A binder to this site on the DUF1292 domain-containing protein from Eubacteriales faces a mixed surface. Strands and loops place aliphatic and aromatic side chains beside acidic and basic ones, so the problem is to cover nonpolar patches without stranding the neighboring charges. All structures and binding outcomes here come from computation rather than laboratory measurement.

Target sequence: MESFYMQGDDKRLYFRNYNRIPDEEEYKMIMQCLKNAECVILDKKMGPYCDIIRCIYKENEFDVVRTIDGDGTFIYSDNHDVLEELEAVFKHD

Starting minibinder, 67 residues: GKLSEEELKEIVRFAFYTFSMLKRKYGGRLSEDEIVREVIKRVADYYGLSDEQIAQVSTRLREKINQ

Structure prediction before any mutation:
């Protein structure tokens, strides 16, 4: 799994989908990587245009934002430090 | 009436991520204000917000975007 930032935005971590796998499978792969890294998965809230999954990694909170219109999944945090840690989780492969 | 602080925080969080999605798609074609207006329209329709509640959400969303 490979992650990246968009230019000028260090608060959102996106994922490359070179193989064009379905959004559901991408989401499952992302969540499995987080579980393997021992992230804590707190709760999921379903909303109008996305689901938000609250997570914790090394005591820092982040959201996994799963879109419902085919735009895939991204990770958001106000705290960039947790995103830097998560880069290592997804950097392999 | 007005939204409680907890209701407002929840609605604004979803609005903020909806803004993120639309900005990614349309940021090169629409201004930030146009995107915010579309987000507010969608969120207001979904939650059935009154004009007063729409004002609360709009103000908080614009504050969050500018953080």
């Amino acid at each position: 799994m490979e992650s990246f930032y968009m230019q000028g935005d260090d608060k959102r971590l996106y994922f490359r989908n070179y193989n064009r796998i379905p959004d559901e499978e991408e989401y499952k792969m992302i969540m499995q990587c987080l579980k393997n890294a021992e992230c804590v998965i707190l709760d999921k809230k379903m909303g109008p245009y996305c689901d938000i999954i609250r997570c914790i990694y090394k005591e820092n909170e982040f959201d996994v934002v799963r879109t419902i219109d085919g735009d895939g999944t991204f990770i958001y945090s106000d705290n960039h430090d947790v995103l830097e840690e998560l880069e290592a989780v997804f950097k392999h492969d | 009436g007005k939204l409680s602080e907890e209701e407002l925080k929840e609605i604004v969080r979803f609005a903020f991520y909806t803004f993120s999605m639309l900005k990614r798609k349309y940021g090169g074609r629409l201004s930030e204000d146009e995107i915010v207006r579309e987000v507010i329209k969608r969120v207001a329709d979904y939650y059935g917000l009154s004009d007063e509640q729409i004002a609360q959400v709009s103000t908080r969303l614009r504050e969050k975007i500018n953080q």

Initially, the binder's first helix supplies most of the interface, while its second meets the target loop spanning G47 to Y49. Every replacement is in the binder and is judged against the incumbent, the best design so far.

## Round 1

What is modeled here is F14Y + M21R + R24D, and it appears to impair binding. In the incumbent's first helix, F14 nestles against target K45, M46, G47, P48, C50 and I52, while M21 meets target Y49 and T67, and R24 meets target Y14. The variant cannot be placed reliably, so no single replacement can be blamed, and the starting design stays.

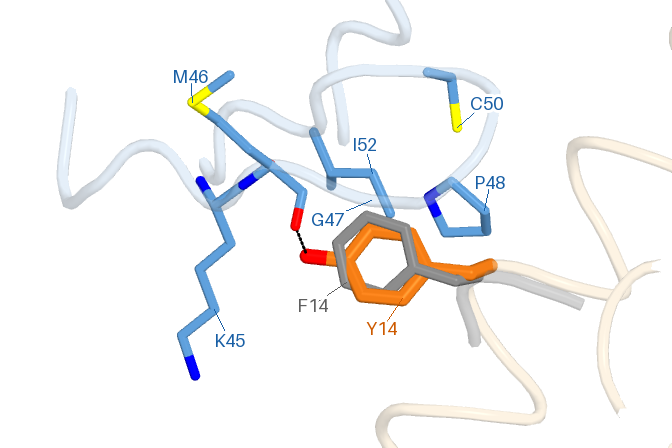
F14Y, with the old side chain gray, the new one orange, and target K45 to P48, C50 and I52 blue. Only one of the repeated predictions is pictured each time, with dashes for its possible hydrogen bonds; the description keeps to bonds found in a majority of the models.

## Round 2

As a result of F14W, predicted affinity is lost. Again no dependable bound arrangement emerges. The larger indole may not fit the space that phenylalanine occupies, and the incumbent keeps F14.

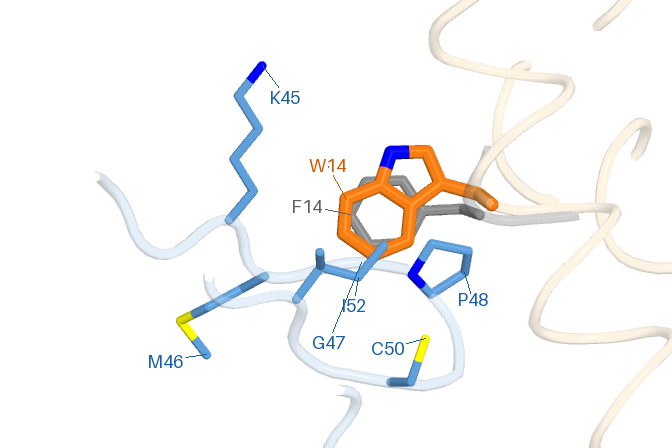
F14W beside target K45 to P48, C50 and I52.

## Round 3

E10D + F14E + Y47R makes predicted binding about the same. Binder D10 preserves the salt bridge to target K45, E14 only grazes target G47, P48 and I52, and position 47 in helix 2 loses its faint contact with target P48. Binder R24 leaves target Y14, while binder K64 pairs with target D78. That pairing may compensate, but the contacts do not really explain why losing the ring costs so little. The incumbent stands.

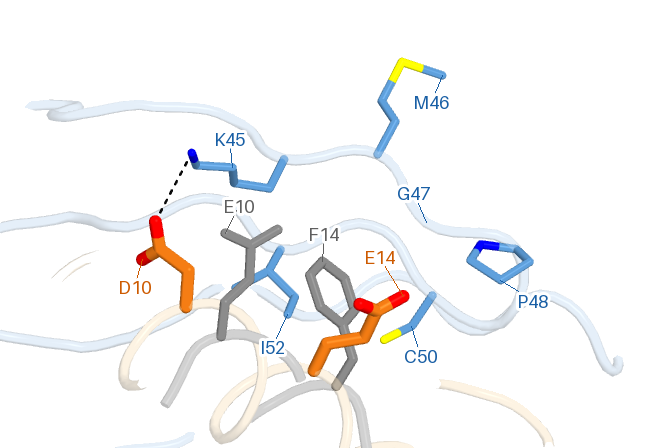
F14E and E10D with target K45 to P48, C50 and I52.

## Round 4

R13I against the incumbent is a tie in predicted binding. Both side chains reach from helix 1 to target I52. Isoleucine gives up a salt bridge to target D63 but also removes a positive charge near target R54, and these effects plausibly cancel. The binder keeps R13.

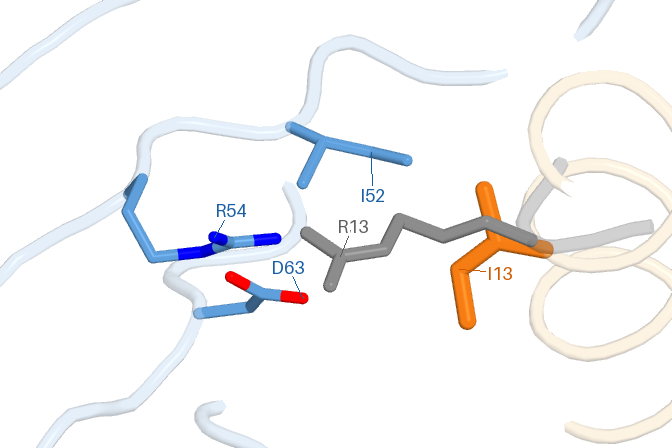
R13I near target I52, R54 and D63.

## Round 5

The modeled replacement is K25I, and it appears to leave binding unaffected. Salt bridges from helix 1 to target D69 and D71 give way to a glancing contact with D69. Binder R24 switches from target Y14 to D71, perhaps covering the loss. Binder Y17 and K64 also gain target C50 and D78, respectively, while binder M21 loses target T67. The replacement is not kept.

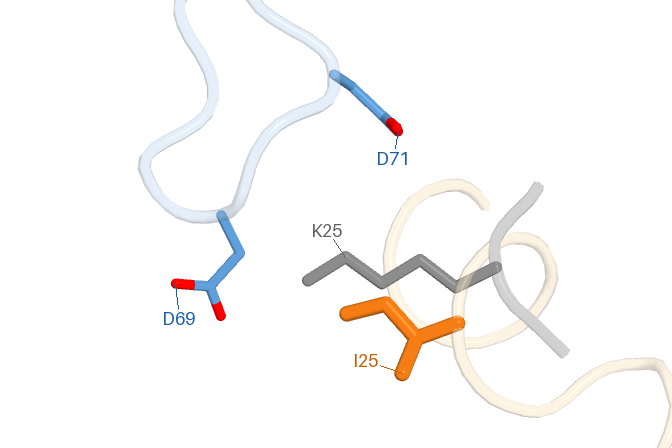
K25I beside target D69 and D71.

## Round 6

With K25P, predicted affinity is neither gained nor lost. Proline holds no lasting target contact, which again suggests that the lysine's salt bridges add little net benefit, as is common for ion pairs that compete with water. The incumbent is unchanged.

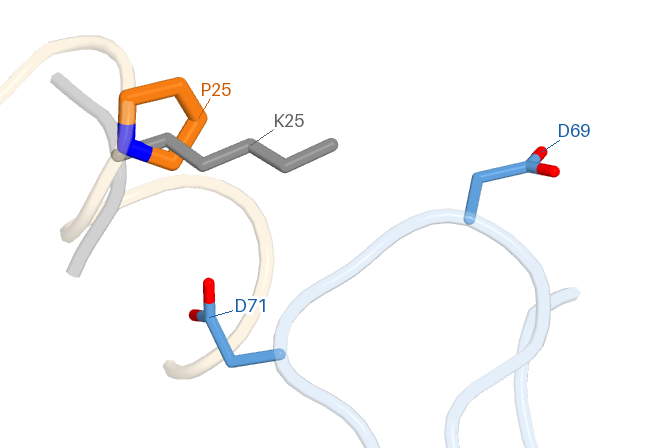
K25P beside target D69 and D71.

## Round 7

M21I + Y46W + G48E makes predicted binding stronger. Binder I21 retains methionine's partners, target Y49 and T67. In helix 2, W46 lies against target G47 and P48 as tyrosine does, and binder loop position 48 stays clear of the target. A less flexible side chain at 21 or a broader ring at 46 could improve the fit, but this round cannot separate the replacements. All three enter the new incumbent.

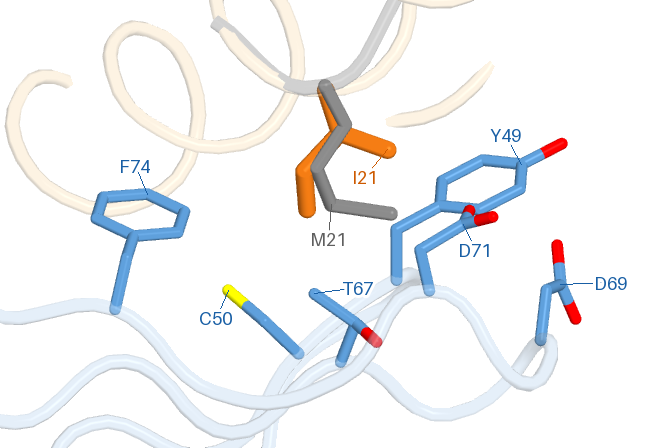
M21I among target Y49, C50, T67, D69, D71 and F74.

## Round 8

K9E versus the incumbent comes out even in modeled binding. Neither side chain at this helix 1 position engages the target, which probably explains why reversing the charge matters little. Binder K9 stays.

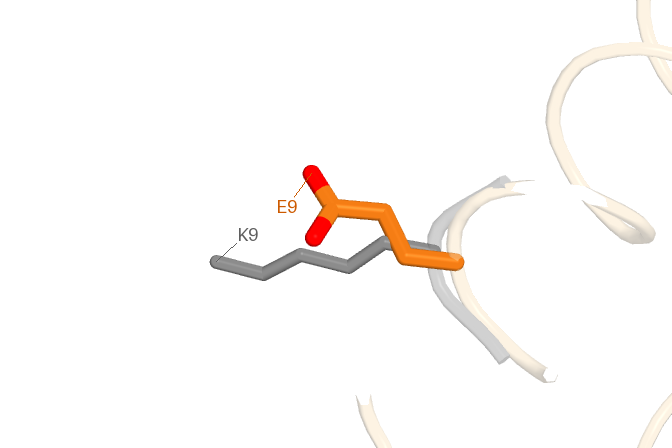
K9E, with no target residue close enough to draw.

## Round 9

This round models R24L + W46Y, which appears to impair binding. Where binder R24 rests against target Y14, leucine only brushes Y14 and target M6. Binder Y46 keeps target P48 but loses target G47, and binder F16 parts from target R12. Either replacement could be responsible, and neither is kept.

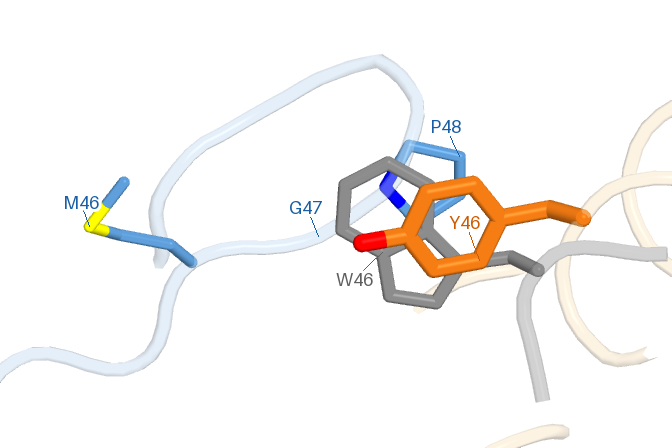
W46Y beside target M46, G47 and P48.

## Round 10

As a result of W46Y alone, computed affinity neither rises nor falls appreciably. Tyrosine covers target G47 and P48 as tryptophan does, although binder F16 again loses target R12. This points to R24L, alone or in combination, as the liability in round 9, and suggests that tryptophan is not the main source of the gain in round 7. The incumbent retains W46.

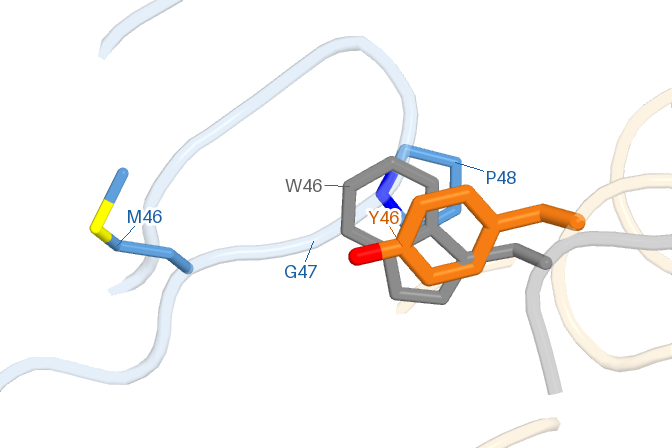
W46Y as a single replacement, with target M46, G47 and P48.

## Round 11

T18F + R24I + K25H makes predicted binding weaker. Along helix 1, F18 still meets target Y49 and I24 still meets target Y14, while H25 trades a salt bridge with target D71 for a hydrogen bond. These largely preserved contacts do not identify the cause, and the variant is dropped.

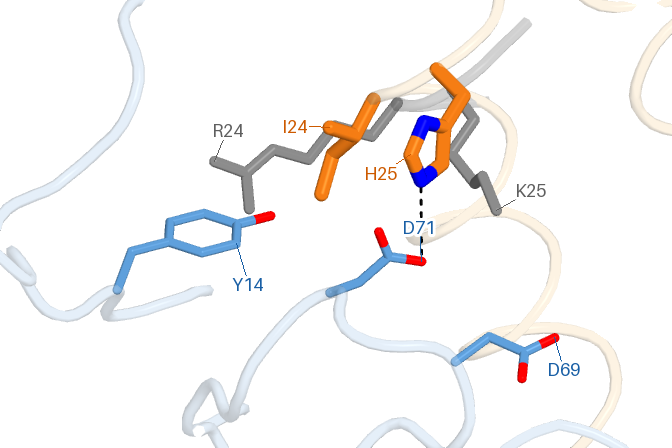
K25H and R24I with target Y14, D69 and D71.

## Round 12

Between I21V and the incumbent, the predicted advantage goes to the incumbent. Valine still reaches target Y49 and T67, but with one carbon fewer it probably fills the space less completely. Both residues are beta-branched, so branching alone seems insufficient.

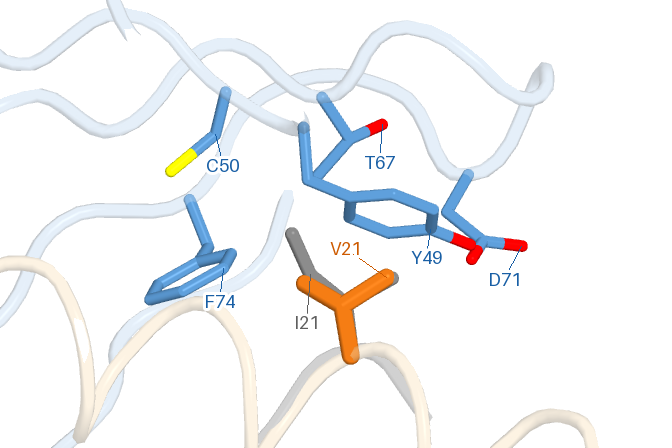
I21V among target Y49, C50, T67, D71 and F74.

## Round 13

What is modeled next is I21V + R24Q, and it appears to weaken binding. Binder V21 keeps target Y49 but loses T67, and binder Q24 leaves target Y14 for a marginal contact with target M6. Since valine is unfavorable by itself, glutamine's share is uncertain. The incumbent holds.

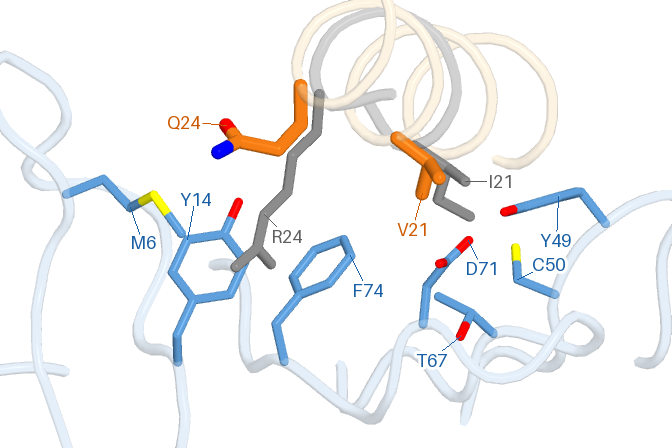
I21V and R24Q with target residues including M6, Y14, Y49 and T67.

## Round 14

As a result of F14K + R42G, a great deal of predicted affinity is lost. The variant has no trustworthy placement and is discarded. Lysine removes the binder's ring at 14 and may bring a positive charge near target K45. Glycine removes the arginine that lies against and hydrogen-bonds to target Y49, and may loosen helix 2. Their contributions cannot be separated.

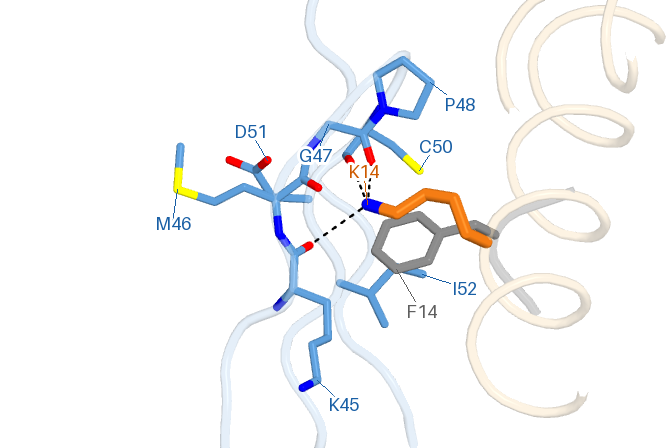
F14K with target K45 to P48 and C50 to I52.

## Round 15

R42I + S58R makes modeled binding stronger. Binder I42 gives up the hydrogen bond to target Y49 but sits against both that ring and target P48, and binder L22 now reaches Y49 too. Position 58 in helix 3 has no persistent target contact before or after. Better nonpolar coverage of the loop is a plausible reason, though neither replacement is isolated. Both are carried forward.

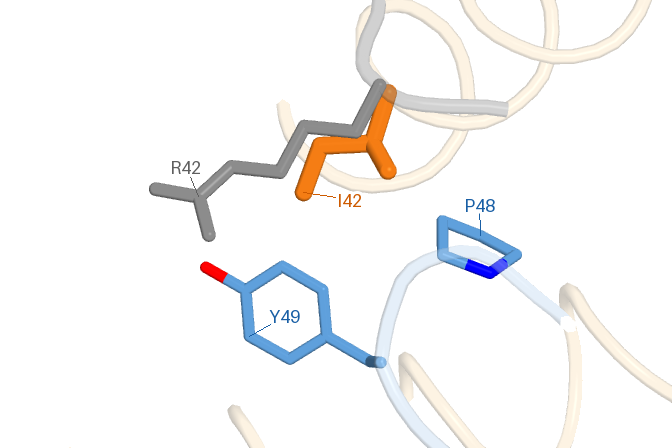
R42I beside target P48 and Y49.

## Round 16

For V39A against the incumbent, the predicted advantage goes to the variant. This helix 2 position has no stable target contact with either side chain, yet binder I21 now also reaches target F74. The smaller residue may let the helices settle differently against the target. V39A is kept.

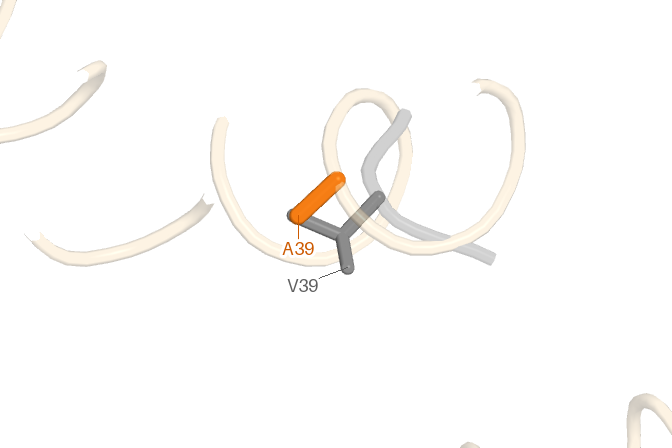
V39A, with no target residue near enough to show.

## The resulting design

The best design carries M21I + V39A + R42I + Y46W + G48E + S58R. It is predicted to bind far better than the start, with a confidently modeled interface.

Final sequence: GKLSEEELKEIVRFAFYTFSILKRKYGGRLSEDEIVREAIKIVADWYELSDEQIAQVRTRLREKINQ

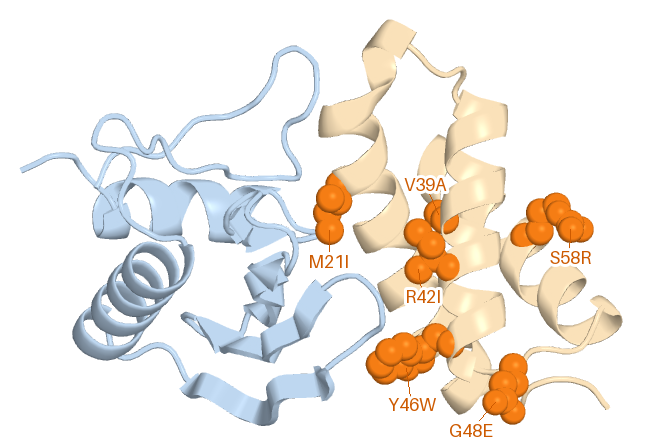
The final complex, with the target pale blue, the binder pale orange and side chains that differ from the start as orange spheres.

The predictions favor a nonpolar, aromatic center on binder helix 1. Phenylalanine suits position 14, where tryptophan is unfavorable and combinations containing tyrosine or lysine also fare worse, although one containing glutamate ties. Position 21 favors isoleucine over valine against target Y49, T67 and F74. Binder Y17 lies across the target's strands and hydrogen-bonds to D63, binder F16 meets target Y76, and binder S20 hydrogen-bonds to target R12, but alternatives to these remain untested.

Over the target's G47 to Y49 loop, the favored design presents I42, tested only alongside R58, and an aromatic at 46, where tryptophan and tyrosine perform similarly. Away from the interface, alanine is preferred to valine at binder position 39. Charges at binder positions 9, 13 and 25 look individually dispensable. Arginine remains the safer choice at 24, since every variant replacing it is predicted to bind worse, though each also carries other replacements.